The target is a bacterial GyrI-like small molecule binding domain-containing protein: MAEQKFDFKKEFKNIYLQKTQPVIVEVPPMTYLCVDGKGNPNTTQEYKDALAILYGLSYTIKMSKMDGTQPVGYFDYVVPPLEGLWWMENGEGFDGIHITDKTRFCWTSMIGLPSFVNEGILEQAKEKLHKKNPELDLSRAHMEIMEEGLCAQIMHLGSYDDEPGTILQMKEFLEKEGYITDINEKRRHHEIYFNDPRKTAPEKLKTIIRHPVRKV

The starting design is a 65-residue minibinder: QEESGMSEAELRRRLRRLYKAYVDAIYSGADDDERDELLDKIAEVAKKLGMTQKIDEFLKRFFIQ

Computed backbone of the complex, before any changes:
């Protein structure tokens, strides 16, 4: 009988809910492996390296079960989806609708971490990964606990270029339900990516878009 | 256990089929839990073959490069 793995989508059902209708959620504190950066994600090596760092470290920790190097408190888990926070360099709120210059993007790319991971375990994972991939600048990665609190979210199906229509649907819902978007310098536009757009059929792409909100 | 009785040739064929299944799962938009199950099977078969470096090569190809 196979043992059940820890799965973020099962343990945090409401915040990973794959619904195309908008919902209000209370987002609990979540721990992330993070890499910060700037520039157009479609063209910069900085973004590609960030993803390589995030996945490299995440799978180094998860796959420690294969060589008996599991850290203290280890339990097997499903590596959760890639997530991203997005804003614009000039401090303007970014809500995903109007994109005039992608070179002005600032971002934090991130992957959720299970509760057994601490700074010591992360440093051990960096040592292991560096040995196999010395070209990656692992000093770019850090752990962070994020407290997003009250948010709205909606799952978008399809191309990222079609997200403005989905976001407008969420904004209409917020107006109807008595909420206002609360994007600012501390509360960002948030995306959760269930697929890799370079490898997954376009009609199968699923992305959660999450915005901080407050009741009015 | 089915895999405990397989020959080296049978395990190598199974590894190739699992690799293809993983690529197909990514293309079809399978969820992370489904992809994780395939990854675990790939890792287990590779370990039985004494080819644990294939696990590192797999991770590098699909997640780092």

The site combines a hydrophobic helical face (target Tyr55, Tyr59, Met63, Met66), scattered lysines (target Lys5, Lys9, Lys62, Lys65, Lys206) and a loop around target Lys199. The binder's first helix meets the loop, its second presents acids to the lysines, and its third lies against the hydrophobic face. All structures and outcomes here are computed predictions, untested by experiment.

## Variant 1

The starting design receives p.Asp31Glu/p.Thr52Leu. Asp31 forms a salt bridge with target Lys206; Thr52 has no consistent partner. The variant is predicted to bind better and becomes the parent. Glu31 bridges target Lys9 and Lys206 and contacts Gln18 and Phe194, while Leu52 rests against target Met66 and Asp67. Longer reach and added hydrophobic contact may both help.

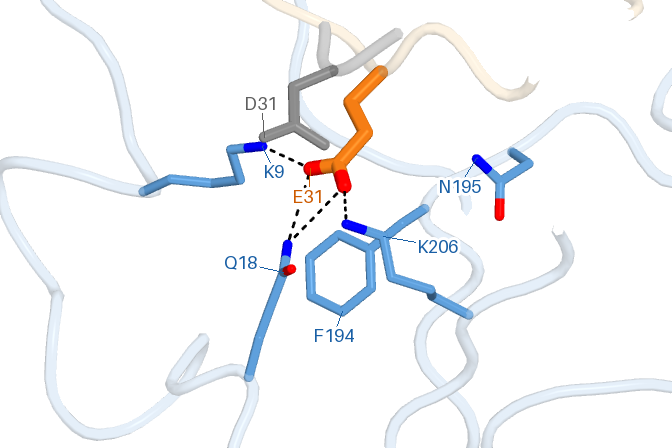
Mutation p.Asp31Glu, old side chain gray and new orange, with target Lys9, Gln18, Phe194 and Lys206 in blue. Dashes in these pictures mark polar contacts in a single prediction; a bond that most other predictions lack is treated as absent in the text.

## Variant 2

In p.Ile26Asp/p.Arg35Met, the original Ile26 contacts target Lys199 and Thr200, and Arg35 grazes target Phe194. The calculation strongly disfavors the pair. No reliable pose emerges, so any cost of losing the hydrophobic contact or the arginine is conjecture.

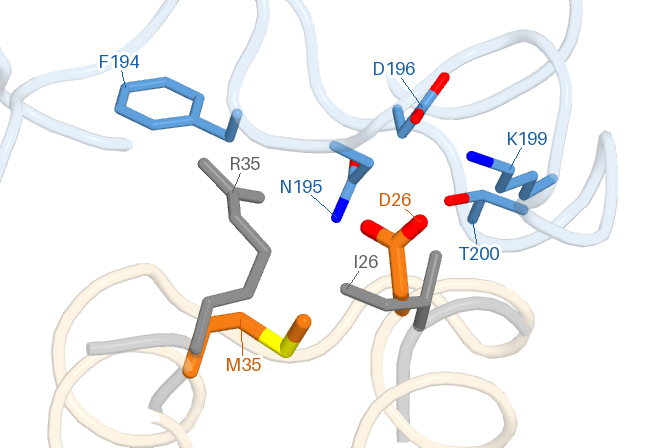
Mutations p.Ile26Asp/p.Arg35Met overlaid on the parent's pose, near target Phe194, Lys199 and Thr200.

## Variant 3

Next comes p.Ile26Val/p.Ser28Asp/p.Glu44Ala/p.Lys54Leu. Ile26 lies against target Lys199, Ser28 and Glu44 skim target Lys204 and Met66 respectively, and Lys54 has no lasting contact. The set is expected to enhance affinity and becomes the parent. Val26 preserves the loop contacts, and binder Phe62 gains packing against target Lys199. A more negative binder may suit this lysine-rich site, but no mutation is isolated.

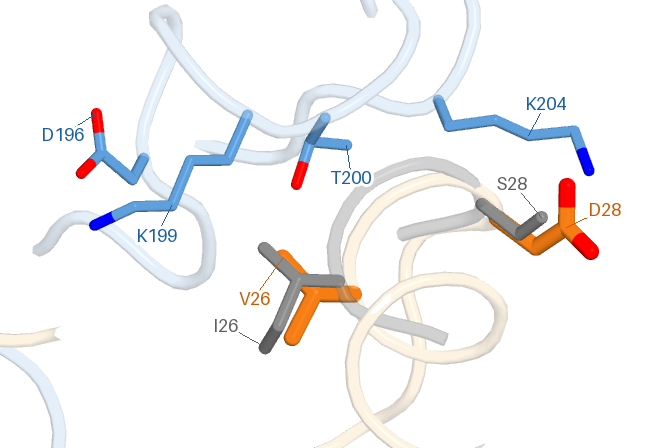
Mutations p.Ile26Val/p.Ser28Asp beside target Lys199, Thr200 and Lys204.

## Variant 4

The mutations are p.Asp36Asn/p.Asp40Asn/p.Leu59Ile/p.Phe63Gln. Both aspartates pair with target Lys5 and Lys62, while Leu59 and Phe63 touch target Tyr59. This variant is predicted to bind far worse and cannot be placed reliably. Neutralizing the acids while removing an aromatic ring probably undermines both charge pairing and packing.

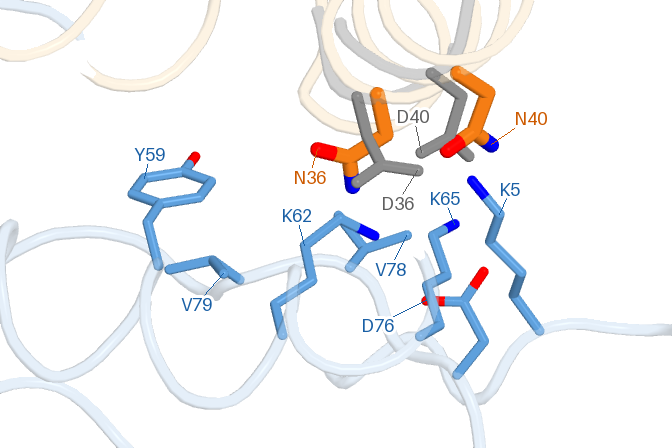
Mutations p.Asp36Asn/p.Asp40Asn overlaid on the parent's pose, near target Lys5, Lys62 and Lys65.

## Variant 5

This variant carries p.Val26Asp/p.Tyr27Leu/p.Asp40Gln/p.Phe63Trp. Val26 and Tyr27 hold the target loop, Asp40 bridges target Lys5, Lys62 and Lys65, and Phe63 meets target Tyr55 and Tyr59. It is far inferior by the score. Asp26 pairs with target Lys199 and Trp63 retains the tyrosines, but the first helix's backbone hydrogen bonds disappear. Gln40 forms no salt bridges, a plausible contributor.

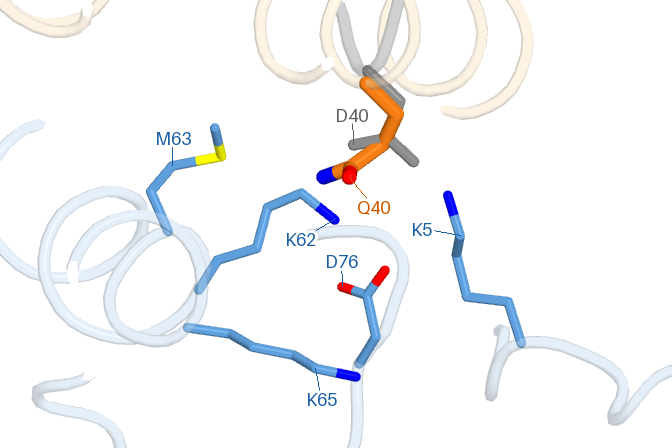
Mutation p.Asp40Gln among target Lys5, Lys62, Lys65 and Asp76.

## Variant 6

Before p.Asp36Glu/p.Ile64Met, Asp36 bridges target Lys5 and Lys62, and Ile64 touches target Ala52, Gly56 and Leu136. The change is predicted to diminish binding. Glu36 keeps its bridges, Met64 loses target Leu136, and binder Val26 and Tyr27 lose their hydrogen bonds to the loop. The longer acid may displace the binder.

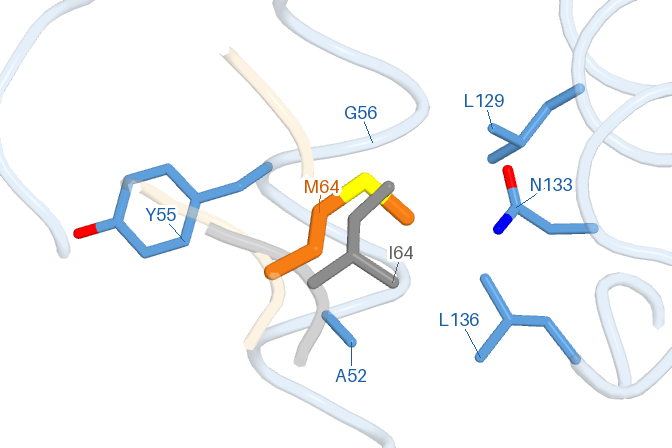
Mutation p.Ile64Met beside target Ala52, Gly56 and Leu136.

## Variant 7

The pair p.Glu31Val/p.Phe63Tyr alters an acid bridging target Lys9 and Lys206 and a ring against target Tyr55 and Tyr59. Predicted binding is about unchanged. Val31 trades salt bridges for packing on target Phe194, which may compensate, and Tyr63 keeps the aromatic contacts.

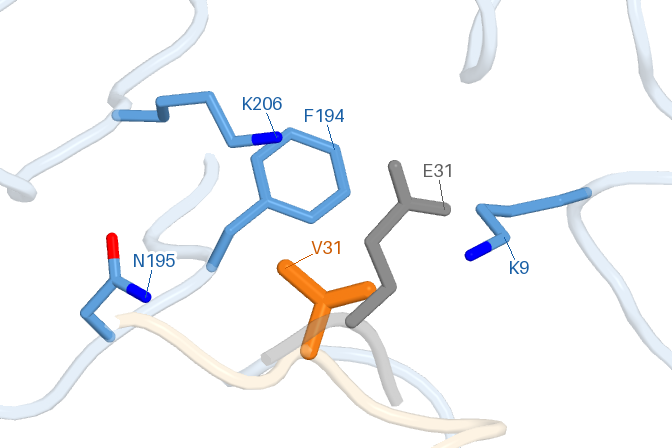
Mutation p.Glu31Val with target Lys9, Phe194 and Lys206.

## Variant 8

At the binder's end, p.Ile64Met/p.Gln65Asn replaces an isoleucine touching target Ala52, Gly56 and Leu136 and an unengaged glutamine. The calculation shows no real preference. Met64 exchanges target Leu136 for Asn133, and Asn65 only brushes target Arg198, suggesting a tolerant terminus.

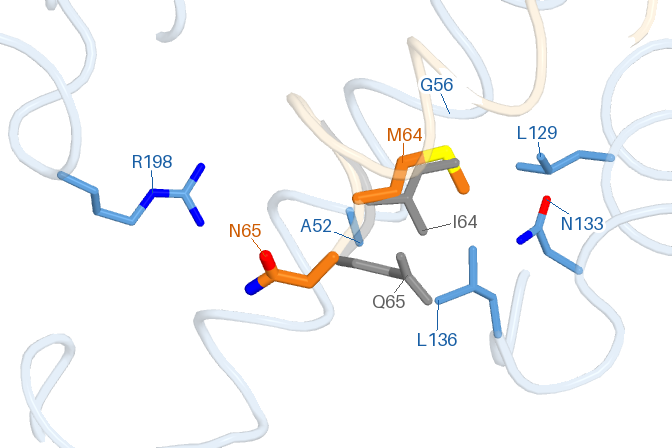
Mutations p.Ile64Met/p.Gln65Asn near target Ala52, Gly56, Asn133 and Arg198.

## Variant 9

Here the set is p.Asp28Tyr/p.Leu39Phe/p.Leu52Met/p.Ile64Met. Asp28 grazes target Lys204, Leu39 contacts target Tyr59 and Met63, and Leu52 and Ile64 cover opposite ends of the hydrophobic face. It is level with the parent by the score. Phe39 adds target Lys62, while Met52 loses target Asp67 and Met64 loses target Leu136. Packing gains and losses may cancel.

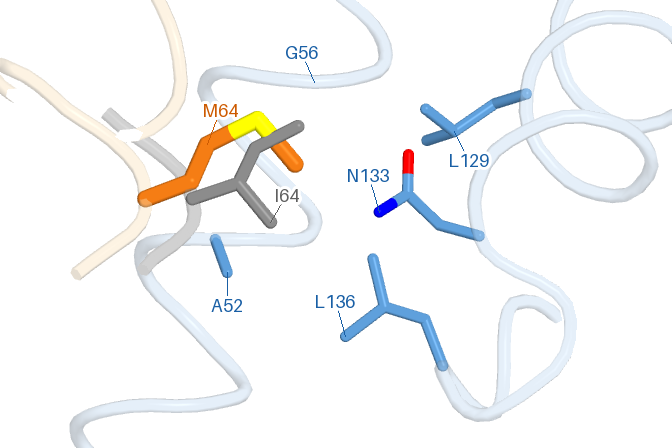
Mutation p.Ile64Met with target Ala52, Gly56 and Leu136.

## Variant 10

Both residues changed by p.Ala43Tyr/p.Lys47Asn lie against target Met66, and Ala43 also meets target Met63. Affinity is expected to be sharply reduced. Tyr43 keeps both methionines, Asn47 hardly reaches target Met66, and the first helix loses its hydrogen bonds to the loop. The bulky ring may lever the binder out of position, though the lysine's loss could also matter.

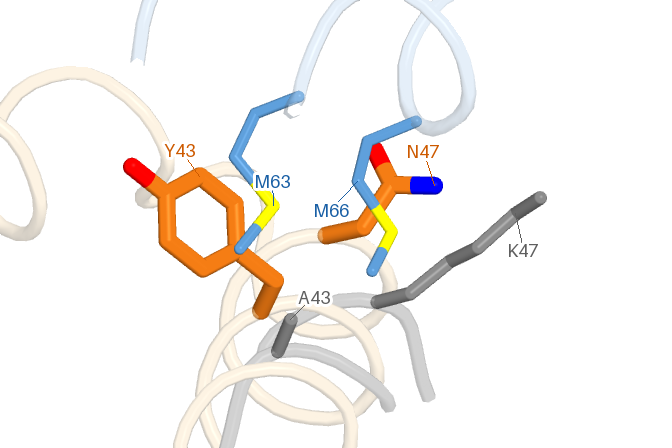
Mutations p.Ala43Tyr/p.Lys47Asn beside target Met63 and Met66.

## Variant 11

With p.Tyr27Ile/p.Asp40Glu, the residues replaced are Tyr27, backbone-bonded to target Ala201, and Asp40, paired with target Lys5, Lys62 and Lys65. Modelled affinity stays about the same. Ile27 only skims the loop, while Glu40 retains its bridges. Charge seems more important than length at position 40, and the bond to target Ala201 appears dispensable.

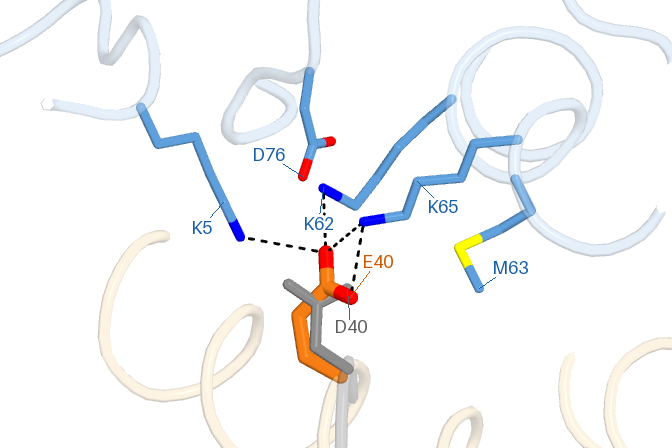
Mutation p.Asp40Glu among target Lys5, Lys62 and Lys65.

## Variant 12

In p.Asp33Phe/p.Ala43Ile, the outgoing Asp33 pairs with target Lys9, and Ala43 sits against target Met63 and Met66. The variant is predicted to bind worse. Phe33 makes little contact, Ile43 keeps the methionines, and binder Leu39 and Asp40 lose target Tyr59 and Lys62 respectively. Crowding at position 43 is again a possible cause.

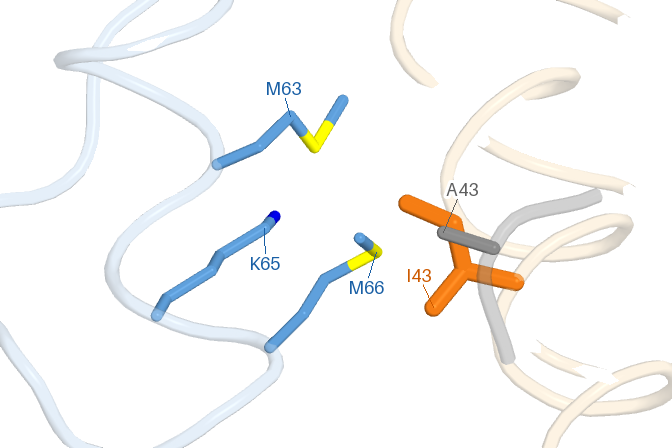
Mutation p.Ala43Ile near target Met63, Lys65 and Met66.

## Variant 13

The set p.Tyr27Glu/p.Asp33Ser/p.Phe63Tyr/p.Ile64Met changes residues whose partners include, in order, target Ala201, Lys9, Tyr55 and Leu136. The calculation rates it about equal to the parent. Glu27 and Ser33 make only glancing contacts, while Tyr63 and Met64 stay on the hydrophobic face. The Asp33 salt bridge thus seems expendable, pointing toward Ile43 in the previous variant.

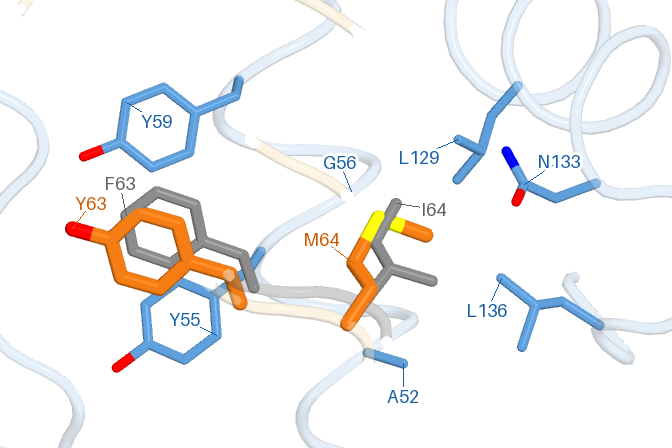
Mutations p.Phe63Tyr/p.Ile64Met with target Ala52, Tyr55, Gly56 and Tyr59.

## Variant 14

The mutations are p.Asp36Gln/p.Phe62Tyr. Asp36 bridges target Lys5 and Lys62; Phe62 holds target Lys199 through packing and a backbone hydrogen bond. The pair is predicted to diminish binding greatly. Gln36 hydrogen-bonds to target Tyr59 and Val79 instead, and Tyr62 nearly leaves the loop. The new neutral bonds apparently cannot replace the lost interactions.

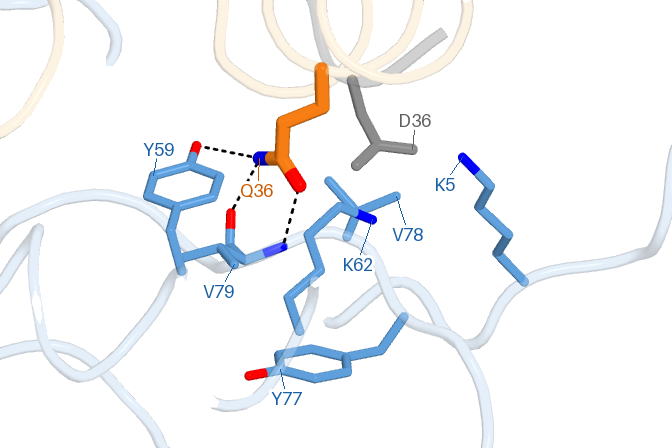
Mutation p.Asp36Gln among target Lys5, Tyr59, Lys62 and Val79.

## Variant 15

This variant introduces p.Asp28Glu/p.Asp36Tyr/p.Asp40Glu/p.Phe63Leu. Asp28 brushes target Lys204, Asp36 and Asp40 share target Lys5 and Lys62, and Phe63 contacts target Tyr55 and Tyr59. By the score it is markedly inferior. Glu28 gains a bridge to target Lys204 and Glu40 keeps its partners. The likelier costs are Tyr36 giving up the salt bridges and Leu63 losing target Tyr55.

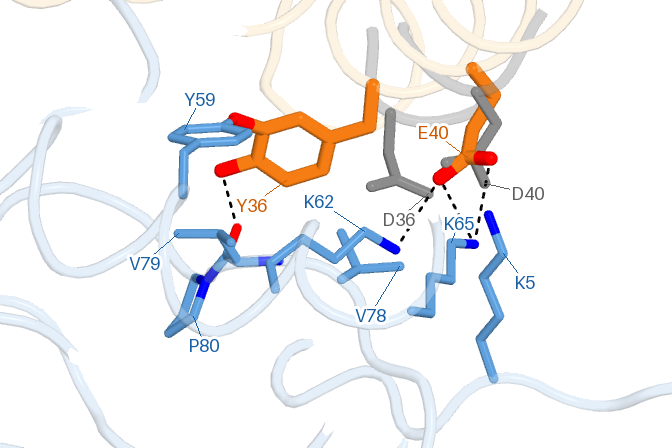
Mutations p.Asp36Tyr/p.Asp40Glu near target Lys5, Tyr59, Lys62 and Lys65.

## Variant 16

Before p.Tyr27Phe/p.Ala30Thr/p.Asp33Gln/p.Ala43Glu, Tyr27 holds target Ala201, Ala30 grazes target Asn195, Asp33 pairs with target Lys9, and Ala43 meets the target methionines. The combination is heavily disfavored by the calculation. There is no dependable pose to explain why, though a larger, charged residue at position 43 plausibly fits poorly.

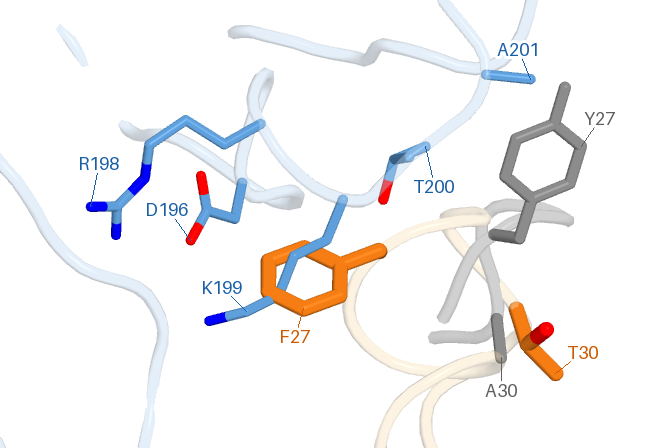
Mutations p.Tyr27Phe/p.Ala30Thr overlaid on the parent's pose, near target Lys199, Thr200 and Ala201.

## Variant 17

The parent receives p.Asp28Glu/p.Glu31Gln/p.Lys47Tyr/p.Lys60Tyr. Glu31 bridges target Lys9 and Lys206, Lys47 rests on target Met66, and Asp28 and Lys60 skim target Lys204 and Glu135 respectively. The variant is predicted to bind much worse. Its pose changes: Glu28 and Gln31 disengage, Tyr47 contacts target Met66 and Asp67, and Tyr60 meets target Arg198. The rearrangement obscures which mutation is responsible.

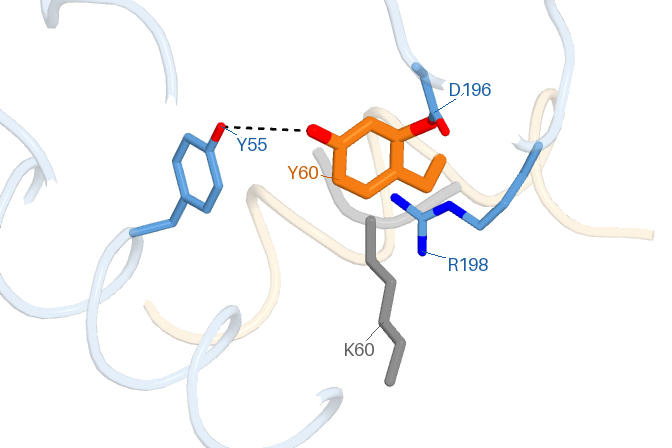
Mutation p.Lys60Tyr with the parent overlaid on the new pose, near target Tyr55, Asp196 and Arg198.

## What the predictions favor

The best design is variant 3, which also carries the mutations of variant 1: QEESGMSEAELRRRLRRLYKAYVDAVYDGAEDDERDELLDKIAAVAKKLGMLQLIDEFLKRFFIQ

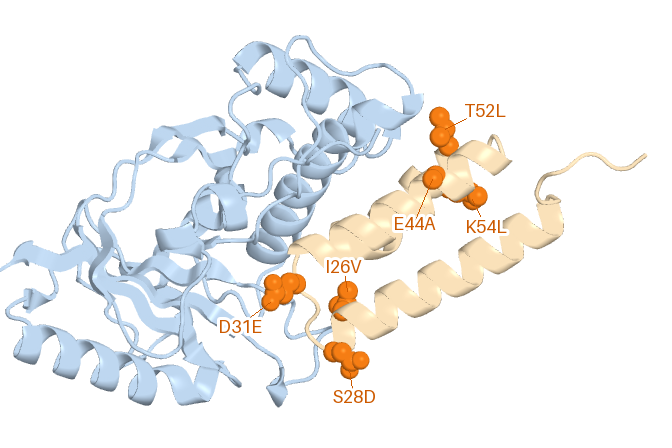
The final complex, target pale blue and binder pale orange, with side chains that differ from the start as orange spheres.

The predictions favor an acidic second helix flanked by hydrophobic contacts, although every variant combines mutations, so individual roles remain inferences. Binder position 36 does best as aspartate and position 40 as either acid, both facing target Lys5 and Lys62. A small alanine at 43 suits target Met63 and Met66, and phenylalanine or tyrosine at 63 suits target Tyr55 and Tyr59. Hydrophobic side chains at binder 39, 52, 59 and 64 cover the same face, while valine or isoleucine at 26 and phenylalanine at 62 meet target Lys199.

Binder positions 27, 28, 31, 33 and 65 tolerate some variation. The calculation disfavors variants that remove the charge at 36 or 40, enlarge 36 or 43, put aspartate at 26, or drop the aromatic ring at 63.